Student: How does the starting minibinder sit on its target, sigma-70 region 2 from Eubacteriales?

Target: MTKQELGDLIIAFTDDFYRIAKAILKEDADCEDAMSSAIVKGFSKICTLKQKEYAKTWFSRILINECQMILRKRKREVAYEERVLTEEAAQLDYSDLYQNLMQLDISYRLPLVMYYFDGFKIREIADILEMSESAIKMRLNRGKIQLRTMFEKEAAI

Starting design: EDEEEELASAEAGGGFSAADEAHRMEVYRIWEENLPDFKAIAEESGLSLSEVKEQYLYKFFLESVLQ

Computed backbone of the complex, before any changes:
């Protein structure tokens, strides 16, 4: 795959990739950093992509790795200043369902975003997250059940 | 594992059957085949095409959660 083709793919799927970063990092500044770093790494590692048809999955793996590096850095900083508690989810400004989605554990939230909004197949998600297809199906189903429970509690209040 | 089948059982293919995947593929196929119409909606609404796509997929997602 040429550099031009990789650039076109990144542009075409920017929102899909950004949605992955948001599912992991939540803050826009971190998402922008992860995207920038992933783009740089993607171009430097372009020779590792064996087939063009896997480019979206391949880049998503690079992006998730960058997100995880930032997340680990954030966890160290948060642990240091945990007592301050300056961070909260009050910045969520979407519907009840989106708010509940962002409150799920990442192990459920990320597969749901990838499957329902980014158009990844179960097999592709399994590859990216290094899990079995069974495990992905289970997380998708359990994530939906948890969301339904949250939605029902909001409706009762 | 075949432990307690309390969940994996009845679905007979887990929580995601071939019919579920076919339905999701149909949702995305309709998006692709009607892209000009969705672009027109975006222009009329003052929304980006990405925002229109999110609203479209949100309805599908909500239905899946509530069933």
């Amino acid at each position: 795959m040429t550099k031009q083709e990789l650039g076109d793919l990144i542009i075409a799927f920017t929102d899909d990739f950004y949605r992955i970063a948001k599912a992991i990092l939540k803050e826009d500044a971190d998402c922008e950093d992860a995207m920038s770093s992933a783009i740089v790494k993607g171009f430097s590692k372009i020779c590792t992509l064996k087939q063009k048809e896997y480019a979206k999955t391949w880049f998503s793996r690079i992006l998730i790795n960058e997100c995880q590096m930032i997340l680990r850095k954030r966890k160290r900083e948060v642990a240091y200043e945990e007592r301050v508690l300056t961070e909260e989810a009050a910045q969520l400004d979407y519907s009840d369902l989106y708010q509940n989605l962002m409150q799920l554990d990442i192990s459920y939230r990320l597969p749901l975003v990838m499957y329902y909004f980014d158009g990844f197949k179960i097999r592709e998600i399994a590859d990216i997250l290094e899990m079995s297809e069974s495990a992905i199906k289970m997380r998708l189903n359990r994530g939906k059940i948890q969301l339904r429970t949250m939605f029902e509690k909001e409706a009762a209040i | 594992e075949d432990e307690e089948e309390e969940l994996a059982s009845a679905e007979a293919g887990g929580g995601f059957s071939a019919a579920d995947e076919a339905h999701r593929m149909e949702v995305y196929r309709i998006w692709e085949e009607n892209l000009p119409d969705f672009k027109a909606i975006a222009e009329e609404s003052g929304l980006s095409l990405s925002e229109v796509k999110e609203q479209y997929l949100y309805k599908f997602f909500l239905e899946s959660v509530l069933q």

Tutor: All structures and outcomes here come from computation, not laboratory measurement. The binder's third helix lays Leu57, Phe61 and Val65 across a largely hydrophobic target surface that includes Leu97, Phe117 and Leu147. From its second helix, Arg24 and Tyr28 hydrogen-bond to the target backbone around Gly119, while its loop residue Phe16 rests against target Tyr115, Lys137 and Leu140.

Student: Binder Glu21 hydrogen-bonds to target Tyr115, and binder Tyr58 to target Ser95 while touching Leu97 and Tyr98. Tighter or looser binding after E21I+Y58Q?

Tutor: Tighter, by prediction, so this mutant becomes the running best. Binder Ile21 meets target Ile122, and Gln58 lies against target Leu97 and Phe117. The new nonpolar contact may outweigh the lost hydrogen bonds, though either mutation could be responsible.

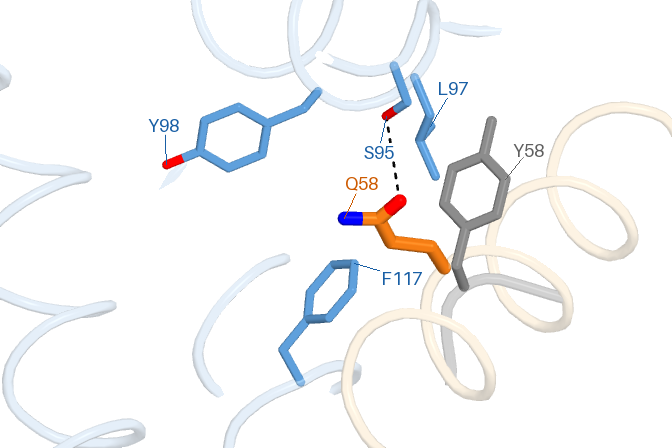
Y58Q beside target Ser95, Leu97, Tyr98 and Phe117, with the old side chain gray, the new one orange and target residues blue. These views use one predicted model apiece and draw its polar contacts as dashes; the discussion ignores those that don't recur across predictions.

Student: Binder Phe16 now also reaches target Ile122 and Asn141, while Asp37 in helix 2 has no lasting target contact. Does F16L+D37E compromise recognition?

Tutor: No, predicted recognition improves, and both mutations are kept. Binder Leu16 retains target Tyr115, Lys137 and Leu140, and the neighbouring Gly15 backbone gains a hydrogen bond to target Asn141. A smaller side chain may let the loop settle, although a contribution from Glu37, still without a partner, cannot be excluded.

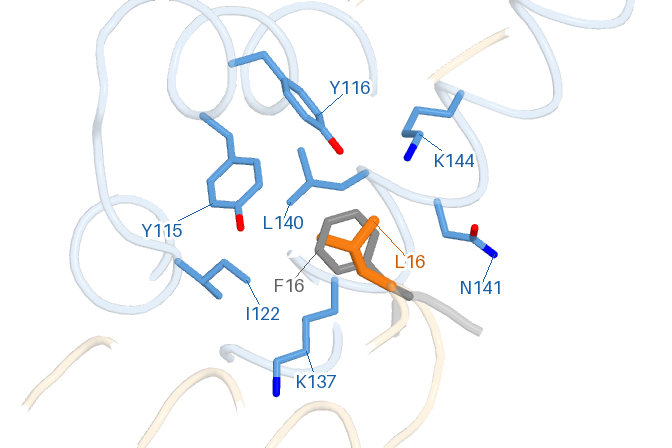
F16L among target Tyr115, Ile122, Lys137, Leu140 and Asn141.

Student: Binder Phe61 nestles among target Leu97, Leu112, Tyr116, Phe117 and Leu147. Good or bad for binding: F61E?

Tutor: Bad, by a large predicted margin, and it is dropped. No reliable binding arrangement emerges. Glutamate probably fails because it removes the ring filling this hydrophobic pocket and offers a charge that is costly to bury.

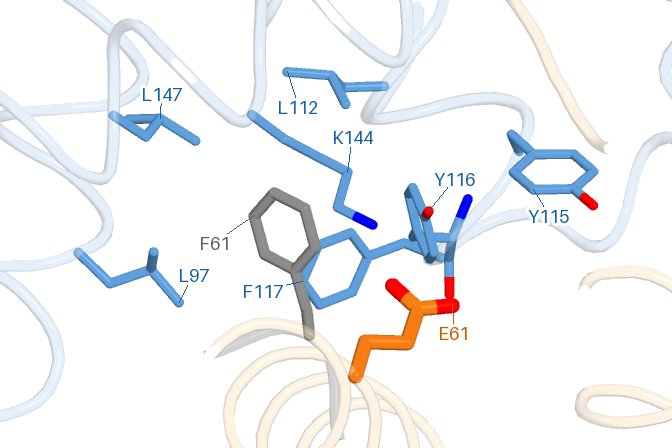
F61E laid onto the earlier pose, among target Leu97, Leu112, Tyr116, Phe117 and Leu147.

Student: Neither Glu1 at the binder's tip nor Ala12 in helix 1 holds onto the target. Is E1S+A12F enhancing, neutral or detrimental for affinity?

Tutor: Enhancing, as modelled, and this becomes the running best. Neither new residue makes a stable contact, and binder Gly15 loses its bond to target Asn141, so the contacts do not explain the gain.

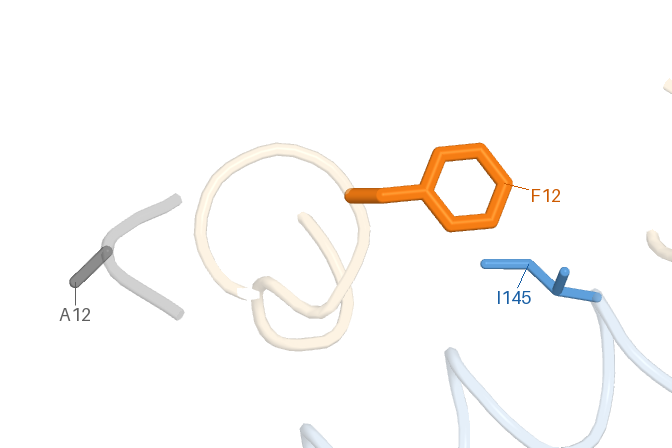
A12F near target Ile145, with the old binder laid onto the new pose.

Student: Binder Leu16 touches target Tyr115, Lys137 and Leu140, with a backbone hydrogen bond to Lys137, and binder Ile21 touches target Ile122. Does restoring the original residues with L16F+I21E make the binder stick better?

Tutor: No, predicted binding is much worse, so leucine and isoleucine stay. Binder Phe16 spreads further but loses the backbone bond, Glu21 rests on target Tyr115, and binder Asp20 loses a salt bridge to target Lys144. This patch seems to prefer moderate aliphatic side chains, though the two effects are entangled.

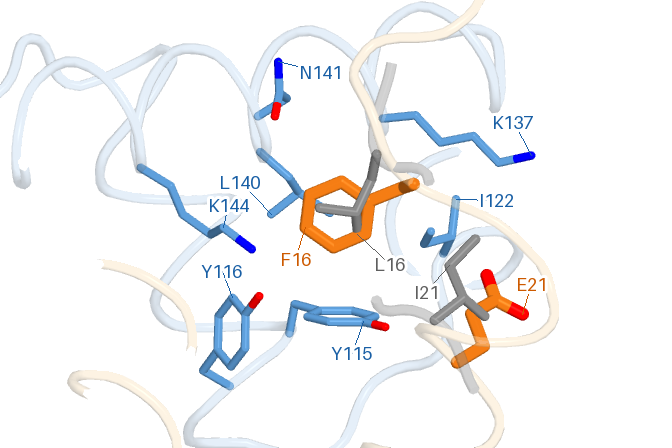
L16F+I21E beside target Tyr115, Ile122, Lys137 and Lys144.

Student: Binder Tyr28 hydrogen-bonds to the backbone of target Tyr116 and Gly119, and Leu57 leans on target Phe117. Tighter or looser after Y28I+L57F?

Tutor: Much looser in the prediction, leaving the running best unchanged. Binder Ile28 only grazes target Gly119, and Phe57 scarcely reaches target Tyr116 and Phe117. Isoleucine cannot replace tyrosine's hydrogen bonds, a plausible cause, but the bulkier Phe57 may also fit poorly.

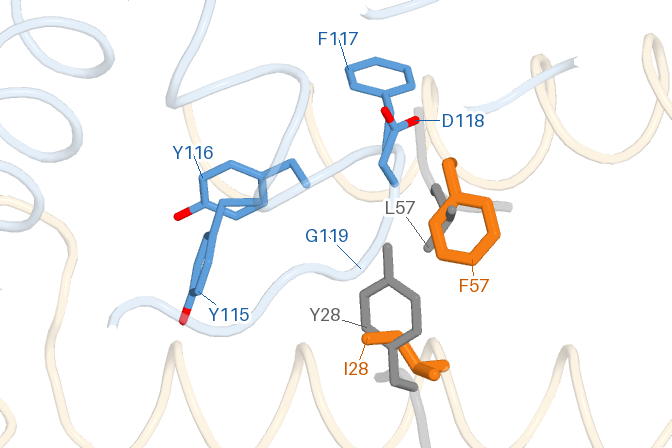
Y28I+L57F near target Tyr116, Phe117 and Gly119.

Student: In binder helix 3, Ser50 hydrogen-bonds to target Asp15, and Val65 sits against target Leu147 and Arg148. Does S50N+V65Y compromise recognition?

Tutor: Yes, predicted recognition is severely compromised, and neither mutation is kept. The binder's placement is too uncertain to describe contacts. Tyrosine may be too large for valine's space, or asparagine may disturb the bond to target Asp15.

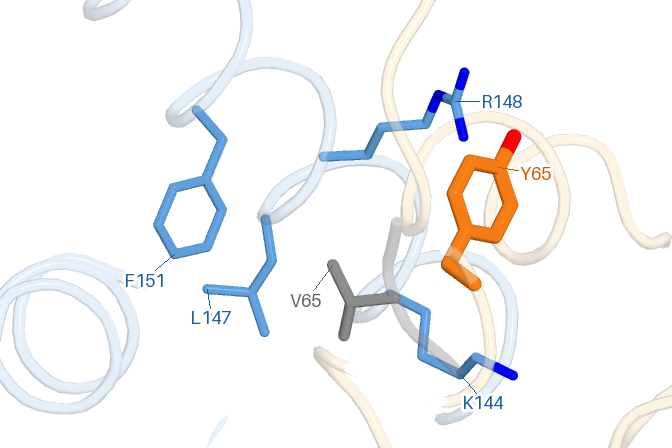
V65Y laid onto the earlier pose, beside target Lys144, Leu147, Arg148 and Phe151.

Student: Back to binder Tyr28, bonded to the target backbone, and Leu57, against target Phe117. Good or bad for binding: Y28K+L57F?

Tutor: Bad, with a large computed loss, so it is set aside. This time Phe57 does rest on target Phe117, but binder Lys28 merely brushes target Gly119. The missing tyrosine hydrogen bonds are again suspect, yet both Tyr28 replacements come with L57F, so the blame cannot be separated.

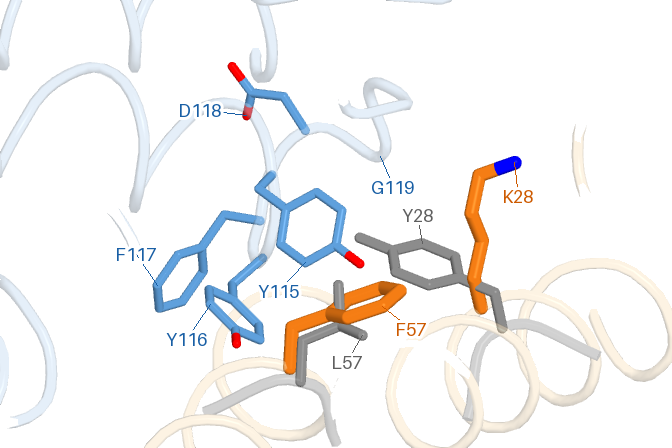
Y28K+L57F near target Tyr116, Phe117 and Gly119.

Student: Gly13 in the binder loop skims target Met138, while Ile21 contacts target Ile122. How would you classify G13Y+I21S: enhancing, neutral or detrimental?

Tutor: Strongly detrimental to predicted affinity, and the running best stands. Binder Tyr13 finds no stable partner, Ser21 only grazes target Tyr115, and Leu16 loses hold of target Lys137. Serine probably gives up useful nonpolar packing, and replacing a flexible glycine may also strain the loop.

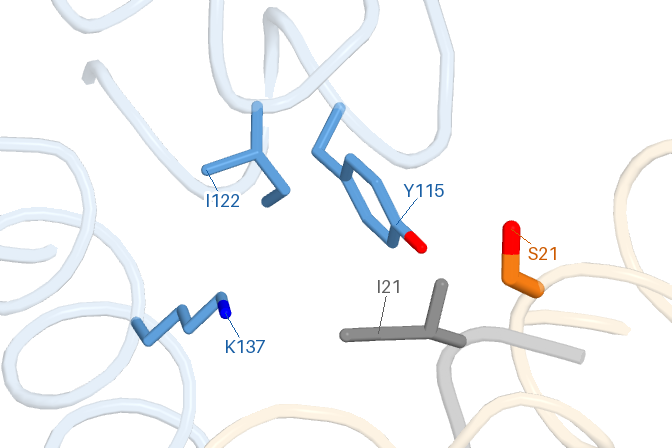
I21S near target Tyr115, Ile122 and Lys137.

Student: Phe60 in binder helix 3 lies against target Tyr116. Does F60K make the binder stick better?

Tutor: Yes, it improves predicted binding and is carried forward. Lys60 makes no persistent target contact, and binder Gln67 loses a backbone hydrogen bond to target Arg148, so the contacts offer no explanation. Perhaps lysine better suits a partly exposed position.

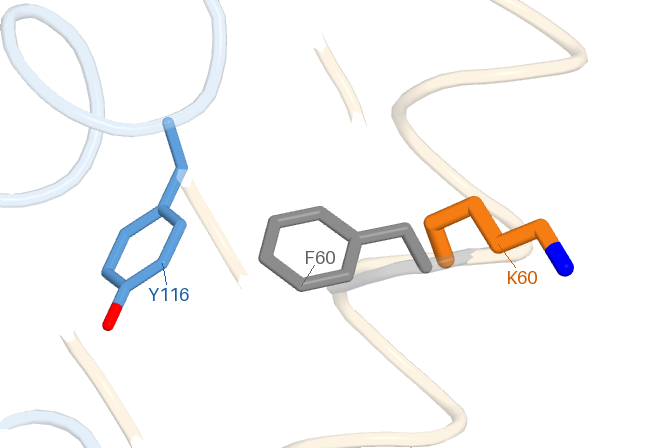
F60K beside target Tyr116.

Student: Binder Leu57 touches target Phe117. Val65 now fits against target Lys144, Leu147 and Arg148, its backbone hydrogen-bonding to that arginine. Tighter or looser after L57I+V65A?

Tutor: Far looser, as computed, and the mutant is discarded. It has no dependable docked position. Alanine may leave valine's space underfilled, while isoleucine, branched close to the backbone, may suit the helix less well than leucine.

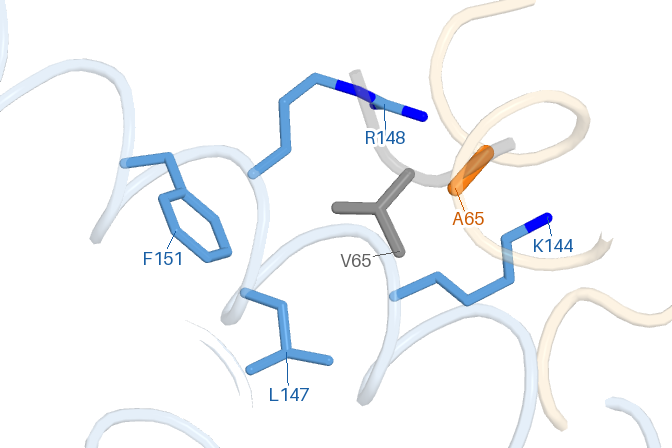
V65A laid onto the earlier pose, near target Lys144, Leu147 and Arg148.

Student: Glu3 in binder helix 1 has no regular target partner, whereas Val65 occupies that site by target Leu147. Does E3Y+V65W compromise recognition?

Tutor: Yes, modelled recognition suffers greatly, and neither is retained. Again the binder cannot be placed reliably. With tyrosine, alanine and tryptophan all accompanying large losses, position 65 appears to need something near valine's size, although each mutant carries a second mutation.

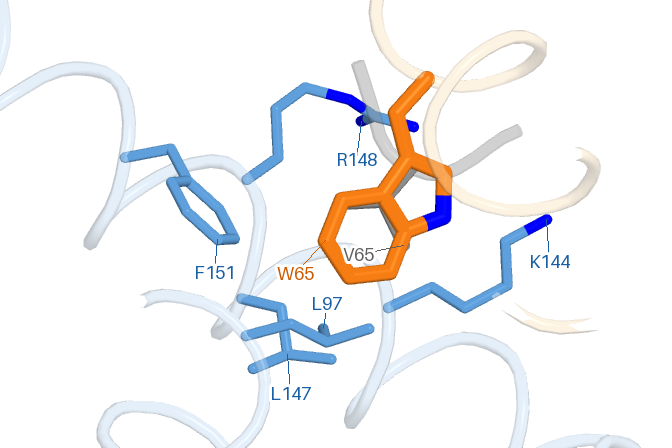
V65W laid onto the earlier pose, among target Leu97, Leu147, Arg148 and Phe151.

Student: The binder's loop residue Gly15 lightly contacts target Lys137, Met138 and Asn141, and Ser64 in helix 3 skims target Lys144 and Arg148. Good or bad: G15L+S64T?

Tutor: Neither good nor bad for predicted binding, so the running best stays. Leu15 settles against target Lys137 and Met138, and Thr64 brushes target Tyr116 and Lys144. Binder Glu11 gains a salt bridge to target Arg148, while Val65 loses target Lys144. The gains and losses may cancel.

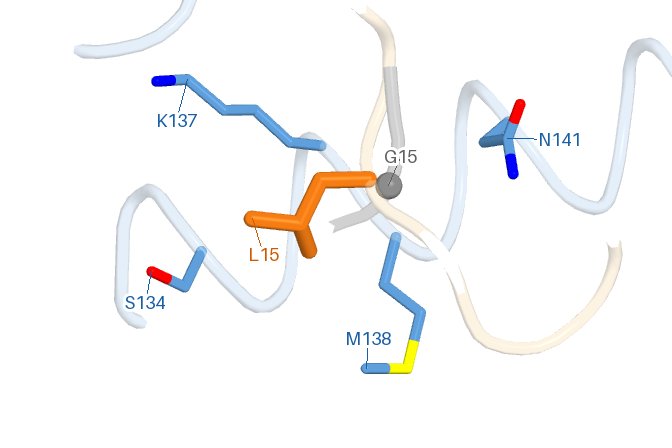
G15L beside target Ser134, Lys137, Met138 and Asn141.

Student: Asp2 in binder helix 1 makes no sustained target contact. Is D2E enhancing, neutral or detrimental?

Tutor: Neutral for expected affinity, and it is not adopted. Glu2 is equally uninvolved, so keeping the charge while lengthening the side chain probably changes little.

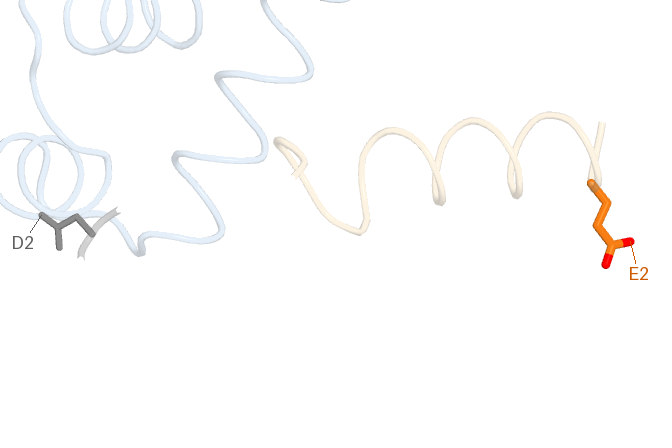
D2E with the old binder laid onto the new pose and no target residue close enough to draw.

Student: Binder Ser9, on the same helix, also lacks a steady partner. Does S9E help the binder stick?

Tutor: No, predicted binding stays roughly where it is, and serine remains. Glu9 forms no lasting target contact, so its charge presumably adds little.

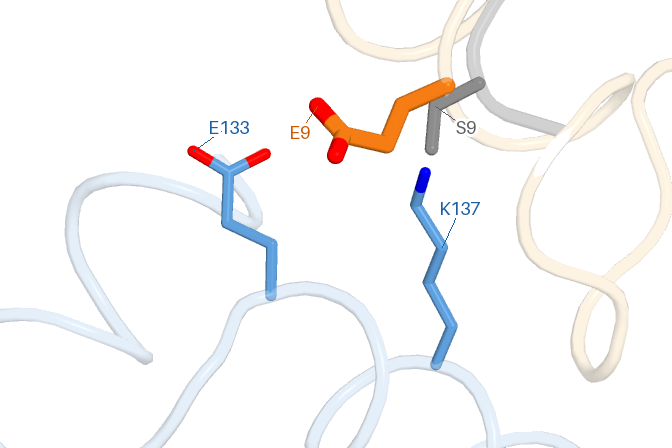
S9E near target Glu133 and Lys137.

Student: Binder Asp2 is free of the target, but Arg24 hydrogen-bonds to the backbone of target Tyr115, Gly119 and Phe120 and lies against Tyr115 and Tyr116. Tighter or looser after D2A+R24M?

Tutor: Much looser, by prediction, so both are dropped. Neither new residue engages the target, and the binder shifts. Losing arginine is the likelier cause, since methionine's side chain cannot donate hydrogen bonds to backbone carbonyls.

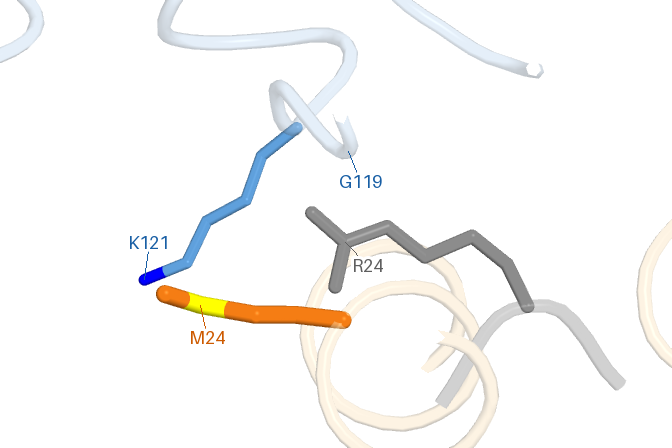
R24M near target Gly119 and Lys121, with the old binder laid onto the new pose.

Student: Ile30 in binder helix 2 has no stable target contact, and Glu54 in helix 3 just reaches target Arg19. Does I30T+E54D compromise recognition?

Tutor: No, predicted recognition is essentially unaffected, and the running best holds. Thr30 stays uninvolved, Asp54 forms a salt bridge with target Arg19, and binder Gln58 hydrogen-bonds to target Ser95. These polar contacts may only repay the cost of displacing water.

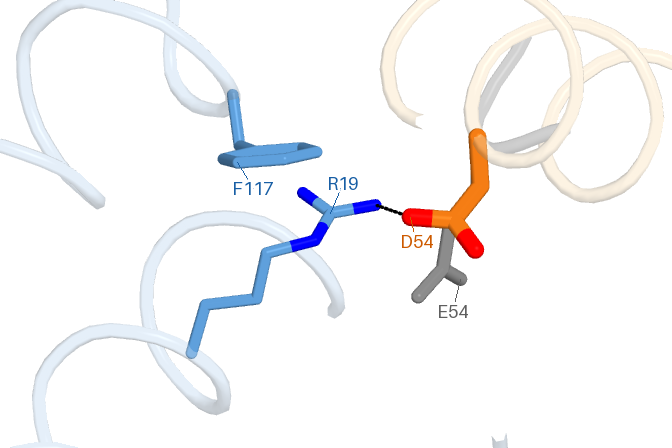
E54D near target Arg19 and Phe117.

Student: Binder Leu16 touches target Tyr115, Leu140 and Asn141 and shares a backbone bond with Lys137, while binder Tyr28 bonds to target Tyr116 and Gly119. Good or bad: L16F+Y28H?

Tutor: Bad: predicted binding is weaker, and neither is kept. Phe16 preserves the packing but loses the backbone bond, and His28 only skims target Tyr115 through Gly119. Histidine is probably too short to reproduce tyrosine's bonds, though both mutations may contribute.

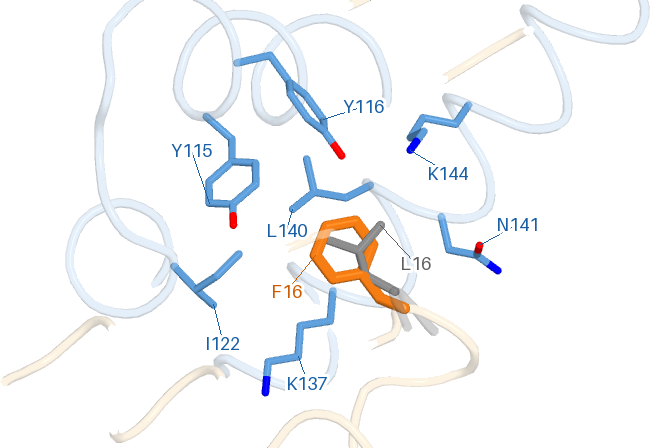
L16F among target Tyr115, Lys137, Leu140 and Asn141.

Student: Which design comes out best overall?

Tutor: The one carrying E1S+A12F+F16L+E21I+D37E+Y58Q+F60K, predicted to bind far better than the start, with a confidently modelled interface.

Its sequence: SDEEEELASAEFGGGLSAADIAHRMEVYRIWEENLPEFKAIAEESGLSLSEVKEQYLQKKFLESVLQ

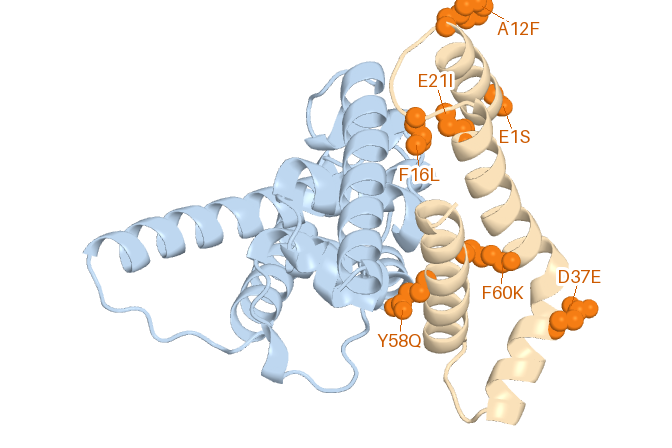
The whole final complex, with the target pale blue, the binder pale orange and side chains that differ from the start as orange spheres.

Student: What does this target want from a binder?

Tutor: The predictions favor a fitted hydrophobic face on helix 3: aromatic Phe61 in the pocket around target Leu97 and Phe117, compact Val65 by target Leu147, and probably Leu57. On helix 2, they favor Arg24 and Tyr28, long hydrogen-bond donors that reach the target backbone around Gly119. Aliphatic Leu16 and Ile21 suit the patch around target Tyr115, Ile122 and Leu140. Among these positions, only 61 is tested alone, so the others rest on paired mutations and their contacts.

The predictions argue against a negative charge at binder position 61, much larger or smaller residues at 65, polar residues at 21, phenylalanine at 16, and giving up the backbone bonds made by 24 and 28. Position 60 does better with lysine than phenylalanine, and extra salt bridges at the rim bring no clear predicted gain.